Student: The target is a DUF2622 domain-containing protein from Burkholderiaceae: MESFLVRVELHGAADDDYEALHVQMAVFGFWRTITDTKGVTYELPPATYWGQSQYGTSRVVDFAHAACSIVGRRASIVASLTADTWFNGLKRV

The starting design is an 88-residue minibinder: QEERANEEDEEDDDGPKRLGNTPNPGPGDLEIQRAFSGFNAVFQRAFASAFDSSSSSSPALLEIFKLFFKIAKGLLKQFRERAERDRQ

Computed backbone of the complex, before any changes:
Amino acid sequence: MESFLVRVELHGAADDDYEALHVQMAVFGFWRTITDTKGVTYELPPATYWGQSQYGTSRVVDFAHAACSIVGRRASIVASLTADTWFNGLKRV
Amino acid sequence: QEERANEEDEEDDDGPKRLGNTPNPGPGDLEIQRAFSGFNAVFQRAFASAFDSSSSSSPALLEIFKLFFKIAKGLLKQFRERAERDRQ
Repeated sequence: MESFLVRVELHGAADDDYEALHVQMAVFGFWRTITDTKGVTYELPPATYWGQSQYGTSRVVDFAHAACSIVGRRASIVASLTADTWFNGLKRV
Repeated sequence: QEERANEEDEEDDDGPKRLGNTPNPGPGDLEIQRAFSGFNAVFQRAFASAFDSSSSSSPALLEIFKLFFKIAKGLLKQFRERAERDRQ
């Protein structure tokens, strides 16, 4: 089970499109929040998701692409396998 | 200078933090998030299996996933409303 960060930019999108994307990404297990080692949860930067998969990074792109297709927008997608993720300056939720 | 309130805890947020390897529980609806997290693994497996069955990601596959996503979204809303009502 590996962890991934995914960033998605919907082309020509409105705020409603991003809300729909967040739901579709969540169905695949990619969330708008992350949790630190102490159990505190923070909001990721815009259009950025974190999730886990037993599949490789290219398949994670396939998941995100399917989510964007359901929203009905073209998108730019980047996914990265993460081994050790640190963050700073995120809003606590 | 009162208790350990929010001020001192906020100063701890200035330093970098490390991501935990636990699933995101979500701050609002932990019960729903827990139930939905099991679905995520199943969804990924179903999608991967259908994608790899040499049909090469047909439009029909995408339409099936659109329908499934609508159903899952509706179920999540229903569970959320029911849990809220039963709690009251």

Where do they meet?

Tutor: A binder loop, K17 to G20, makes backbone hydrogen bonds with target T35, T37, T85 and F87. Binder helix 1 crosses target A26 to W31 and reaches target Y55, R59 and F63. Helix 2 rests on target V23, Q24, V27 and I70. All structures and binding outcomes here are a model's in silico predictions, not measurements. Each step mutates the best binder so far, called the parent.

Student: What does G20->T + P25->K + F65->L do?

Tutor: It is predicted to bind better and becomes the parent. In the loop, T20 keeps glycine's backbone bond to target T35 and adds packing against target T35, D36 and T37. K25 has no lasting contact. On helix 2, L65 settles against target I70, which F65 only grazes. Either packing gain could help, but the mutations come together.

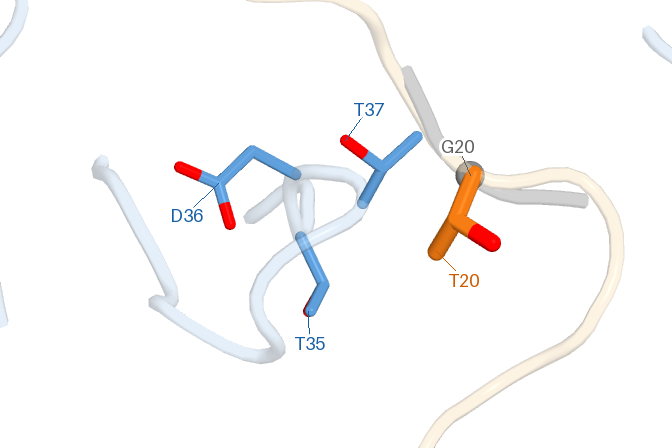
G20->T beside target T35, D36 and T37, with the old side chain gray, the new one orange and target residues blue. Here and below, any dashes link polar atoms that lie close in one sampled model; the text follows the consensus of the predictions, so the two can differ.

Student: And N24->G + P27->T + F39->V?

Tutor: Predicted affinity rises, and all three are carried forward. Loop position 24 gives up its contact with target G39, helix position 39 loses a faint one with target V27, and position 27 stays unengaged. These contacts don't explain the gain.

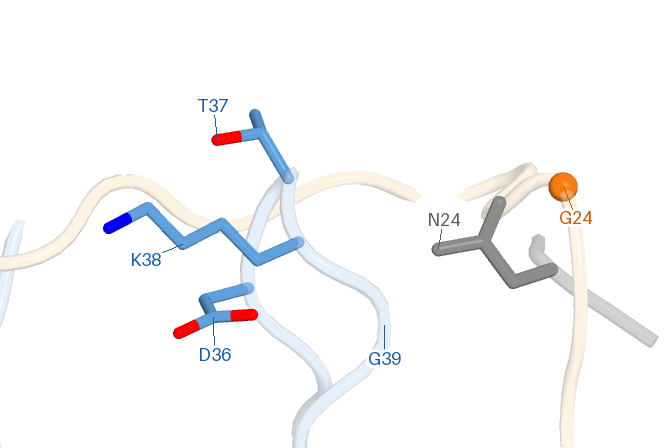
N24->G near target D36, T37, K38 and G39.

Student: How does R45->F fare?

Tutor: It scores about level with the parent, which stays. On helix 1, arginine skims target Q54 and Y55, and phenylalanine skims only Y55. The position seems too peripheral for a ring to add much.

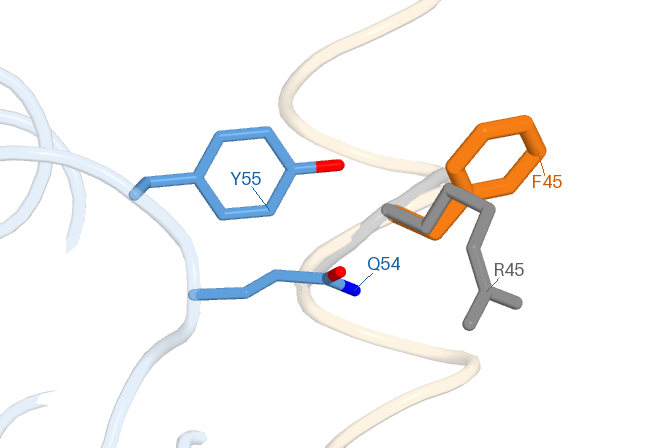
R45->F near target Q54 and Y55.

Student: What about K17->Y?

Tutor: It is predicted to bind worse. In the loop, K17 lies against target Y42 and F87 and makes a backbone hydrogen bond to F87. Y17 holds none of these contacts here, which may loosen that end of the loop.

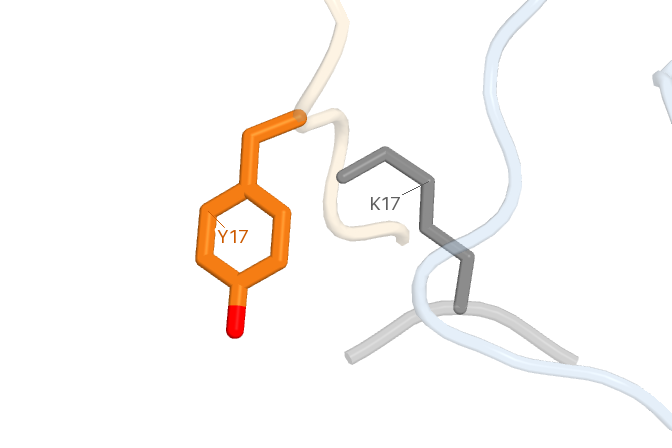
K17->Y, with the old binder laid onto the new pose and no target residue near enough to draw.

Student: And K17->Y + N40->V + S56->T?

Tutor: Predicted affinity falls sharply. Y17 again disengages, and loop position 56 has no steady contact either way. On helix 1, N40 hydrogen-bonds to the backbone of target A26 and V27, while valine keeps only the packing against target F28 and G29. The pose shifts, and binder R18 and T20 lose backbone bonds. Since the drop exceeds that of K17->Y alone, the missing amide is a plausible cause.

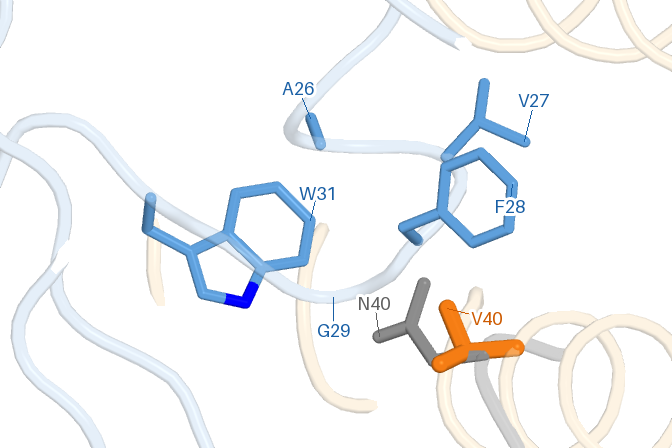
N40->V among target A26, V27, F28, G29 and W31.

Student: What happens with D14->Y + N40->D + L76->E?

Tutor: It scores far below the parent. Aspartate resembles asparagine in shape but cannot donate hydrogen bonds to backbone carbonyls, and the bonds to target A26 and V27 disappear. Loop position 14 loses its backbone bond to target N88. On helix 2, position 76 leaves target W31 for A20, V23 and Q24. Any of these could contribute.

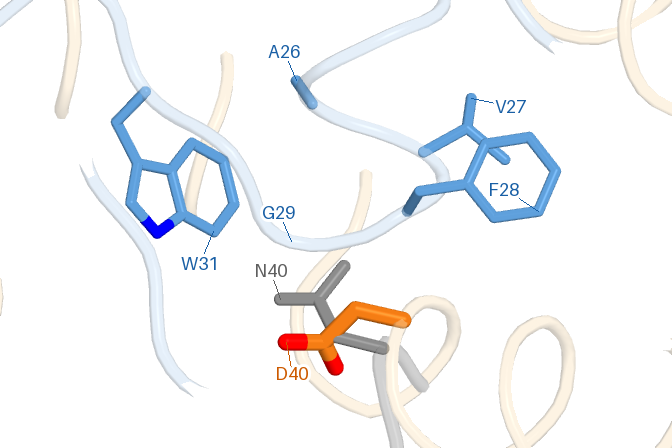
N40->D among target A26, V27, F28, G29 and W31.

Student: How about K17->V + R18->M + F36->K?

Tutor: It underperforms in silico. V17 loses target Y42 and F87. M18 gives up arginine's salt bridge to target D84 and its contacts with target T37 and W86. On helix 1, position 36 trades aromatic packing against target W31 for contact with target M1. The pose shifts, perhaps because several anchors go at once.

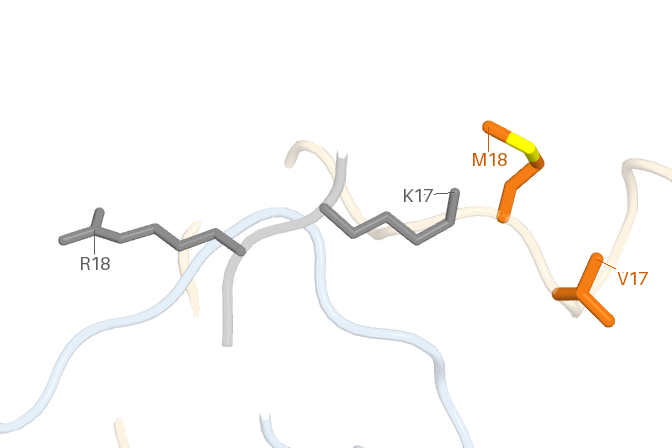
K17->V + R18->M, with the old binder laid onto the new pose and no target residue near enough to draw.

Student: And K17->Y + L62->I?

Tutor: It scores below the parent. This time Y17 preserves lysine's contacts, and position 62 on helix 2 is unengaged before and after. However, binder R18 and T20 lose their backbone bonds to target T37 and T35, so poorer loop pairing may be the cost.

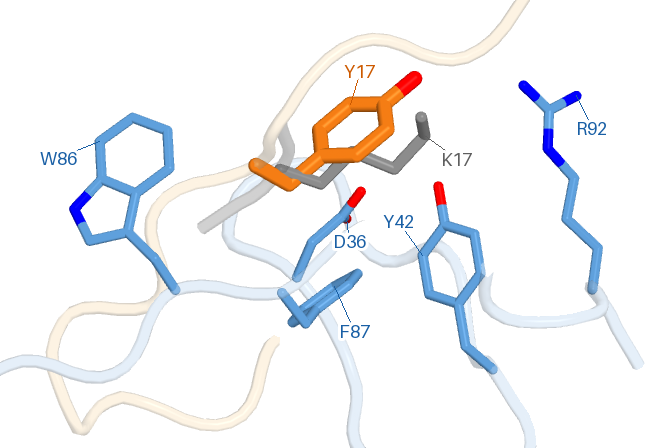
K17->Y with target D36, Y42, W86, F87 and R92.

Student: What does L76->W do?

Tutor: Predicted affinity falls. Leucine rests against target W31, whereas tryptophan sits on target V23. Binder K73 loses its own contact with that valine, and binder Q33 loses a hydrogen bond to target T33. The bulky ring may displace more than it adds.

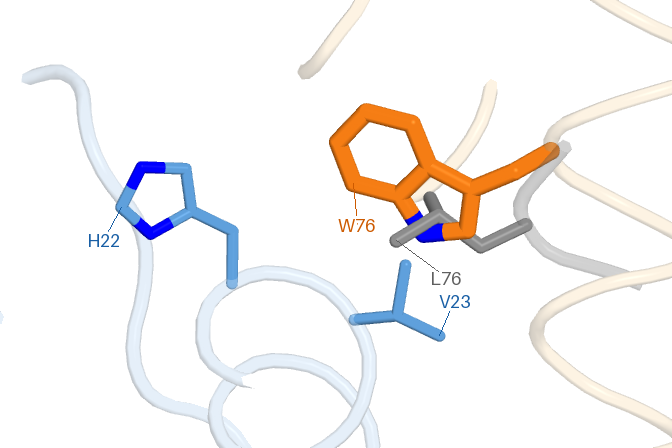
L76->W near target H22 and V23, with the old binder laid onto the new pose.

Student: What about T20->N + N21->S + F43->V?

Tutor: Predicted affinity is about unchanged, so the parent stays. N20 keeps the backbone bond to target T35 with less packing, and position 21 goes from glancing contacts to a backbone bond with target Q52. On helix 1, V43 still meets target V27 and F28. Gains and losses may cancel.

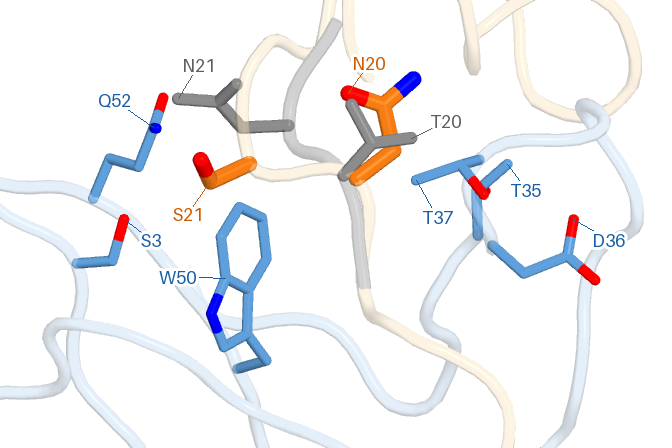
T20->N + N21->S with target S3, T35, D36, T37, W50 and Q52.

Student: And P23->H + A48->F?

Tutor: It is predicted to bind worse. On helix 1, position 48 extends its reach from target Y55 to R59, D62 and F63 as well. But H23 loses the loop proline's contact with target T35, and binder F43 loses target F28. Wider contact at one position doesn't guarantee a better design.

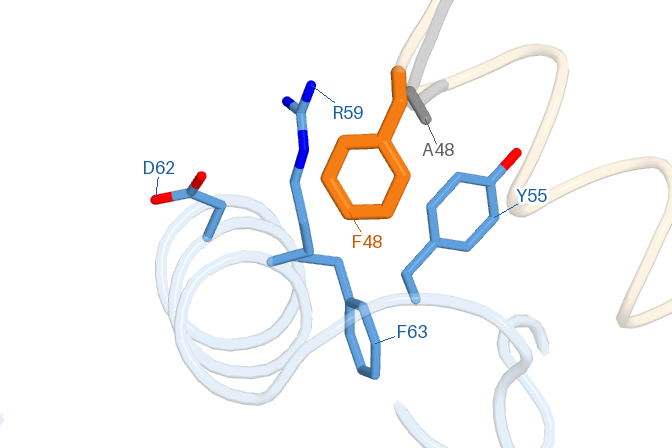
A48->F with target Y55, R59, D62 and F63.

Student: How does N21->H do?

Tutor: It performs about like the parent in silico and isn't kept. Asparagine only brushes this patch, while histidine hydrogen-bonds to target S3 and leans on target W50. The added contacts bring no clear benefit.

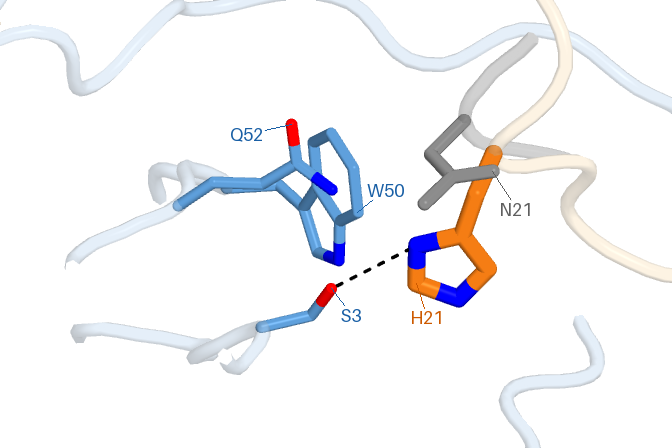
N21->H beside target S3, W50 and Q52.

Student: And R18->N?

Tutor: It underperforms the parent in silico. Asparagine loses the salt bridge to target D84, the packing against target T37 and W86, and the backbone bond to T37. The pose shifts, with binder K25, T27 and G28 now pairing with target T37 and T35. Arginine's length and charge probably help hold the loop in register.

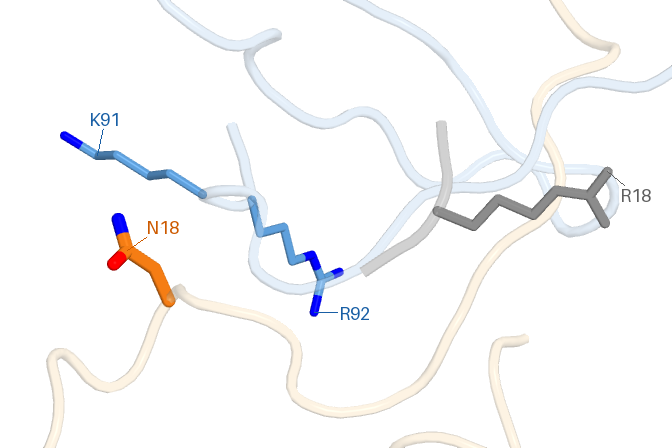
R18->N near target K91 and R92, with the old binder laid onto the new pose.

Student: What comes of L19->A + N40->T + Q44->N?

Tutor: It scores about the same, and the parent stays. In the loop, A19 keeps leucine's contacts with target I34, W50 and T85. T40 retains the bond to target V27's backbone, and N44, also on helix 1, retains the one to target F28's. Bonds to target A26, Q52 and S53 go, but these smaller polar residues may preserve enough.

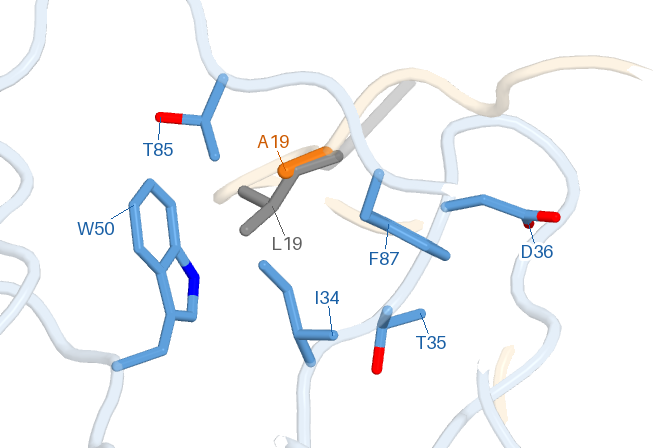
L19->A with target I34, T35, D36, W50, T85 and F87.

Student: And L19->Y + F47->Y?

Tutor: Predicted affinity falls. Y19 keeps leucine's contacts and adds a hydrogen bond to target Q52, but its neighbours R18 and T20 lose some packing. On helix 1, Y47 stays against target F28, F63 and A66 but loses D62. Crowding in the loop or a hydroxyl in a greasy patch could be responsible.

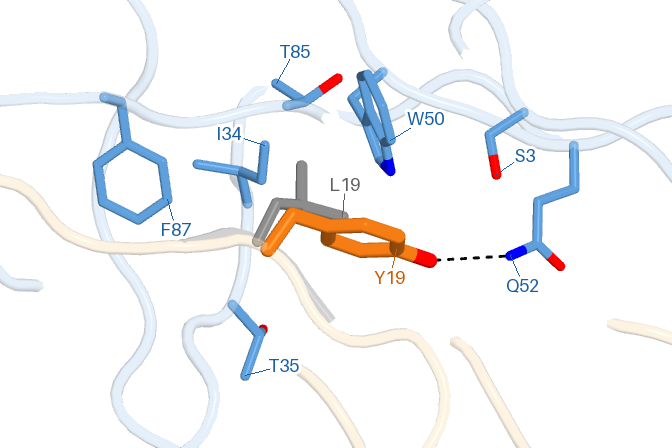
L19->Y with target S3, I34, T35, W50, Q52, T85 and F87.

Student: What about G15->Q + Q44->I + F69->S?

Tutor: It is predicted to bind worse. Loop position 15 remains marginal. Isoleucine cannot make glutamine's hydrogen bonds to target F28, Q52 and S53. On helix 2, S69 bonds to target Q24 but gives up the ring's packing against target Q24, V27, F28 and I70. Binder N40 also loses contacts, so both polar and hydrophobic losses may matter.

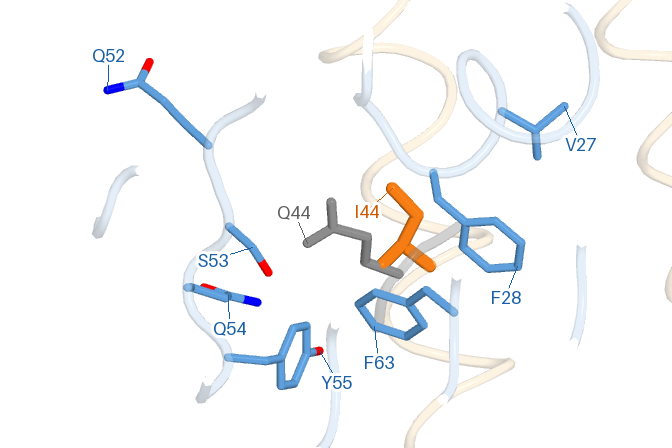
Q44->I with target V27, F28, Q52 to Y55, and F63.

Student: And K17->Y + F69->Y?

Tutor: It outperforms the parent in silico and replaces it. The pose shifts, and Y69 lies against target A20, V23 and Q24, leaving V27, F28 and I70. Binder A48, F51 and L62 gain packing, while Y17 disengages and the loop loses contacts. Since K17->Y alone scores below the same parent, F69->Y appears responsible, at least in this pairing. Its hydroxyl may suit a more exposed position.

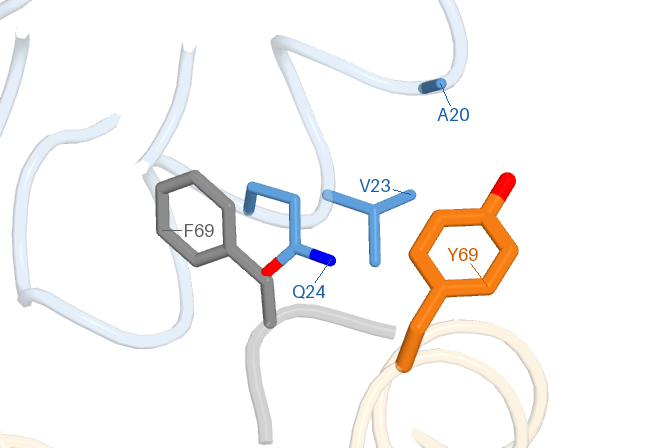
F69->Y beside target A20, V23 and Q24, with the old binder laid onto the new pose.

Student: What does L19->A do on this parent?

Tutor: Predicted affinity rises, and the mutation is kept. Here L19 has no steady contact, whereas alanine nestles against target I34, W50 and T85 and restores the backbone bond to T85. Binder R18, N21 and P23 gain contacts too. A small side chain may let the loop reseat in this pose, a benefit the earlier parent, with its leucine already seated, may not need.

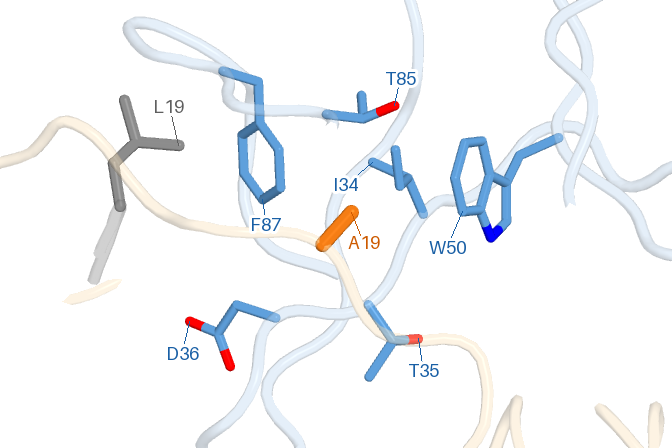
L19->A with target I34, T35, D36, W50, T85 and F87, with the old binder laid onto the new pose.

Student: And P23->V + N40->E + F51->W?

Tutor: It is predicted to bind far worse. E40 loses the bonds to the backbone of target A26 and V27, V23 hardly reaches target T35, and position 51 on helix 1 swaps target R59 for A66. No mutation is isolated, but valine, aspartate and glutamate at binder position 40 all lack a side-chain donor and accompany large drops. Threonine has one and accompanies none.

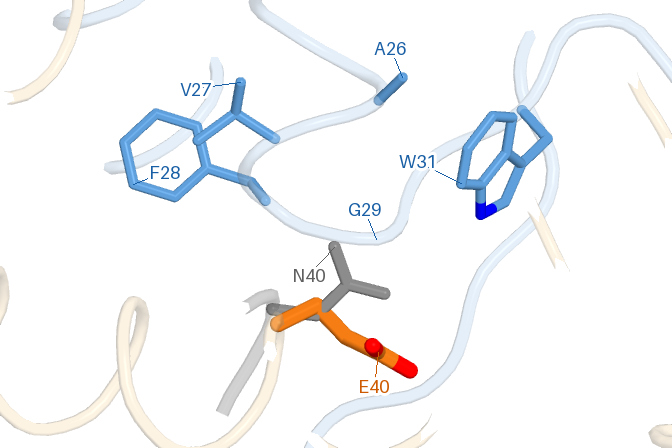
N40->E among target A26, V27, F28, G29 and W31.

Student: Which design comes out best overall?

Tutor: The one from the step with L19->A alone: QEERANEEDEEDDDGPYRATNTPGKGTGDLEIQRAFSGVNAVFQRAFASAFDSSSSSSPALLEILKLFYKIAKGLLKQFRERAERDRQ

It carries K17->Y + L19->A + G20->T + N24->G + P25->K + P27->T + F39->V + F65->L + F69->Y and scores far above the start. Its interface is confidently predicted, with binder Y17 paired with target F87.

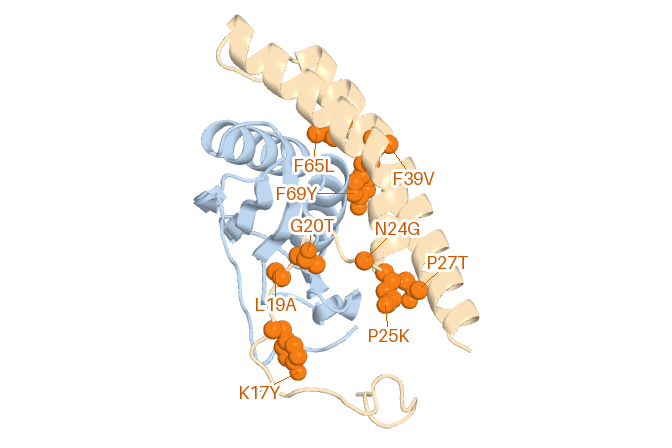
The final complex, with the target pale blue, the binder pale orange and side chains that differ from the start as orange spheres.

Student: So what does this target want from a binder?

Tutor: The predictions favor a loop whose backbone pairs with target T35, T37, T85 and F87. That goes with arginine at binder position 18 for target D84 and W86, a small residue at 19 against target I34 and W50, and threonine or a similar polar residue at 20.

On helix 1, they favor hydrogen-bond donors at 40 and 44, facing the backbone of target A26 to F28. The best design surrounds these with hydrophobic packing from F36, F43, F47 and F51. On helix 2, it has leucines at 65 and 76 and tyrosine at 69, against the target surface around V23, W31 and I70.

The predictions argue most strongly against acidic or purely hydrophobic residues at binder position 40, though that evidence comes from combined mutations. They also disfavor replacing R18, tryptophan at 76, K17->Y without F69->Y and, less certainly, large rings at 19 and 48.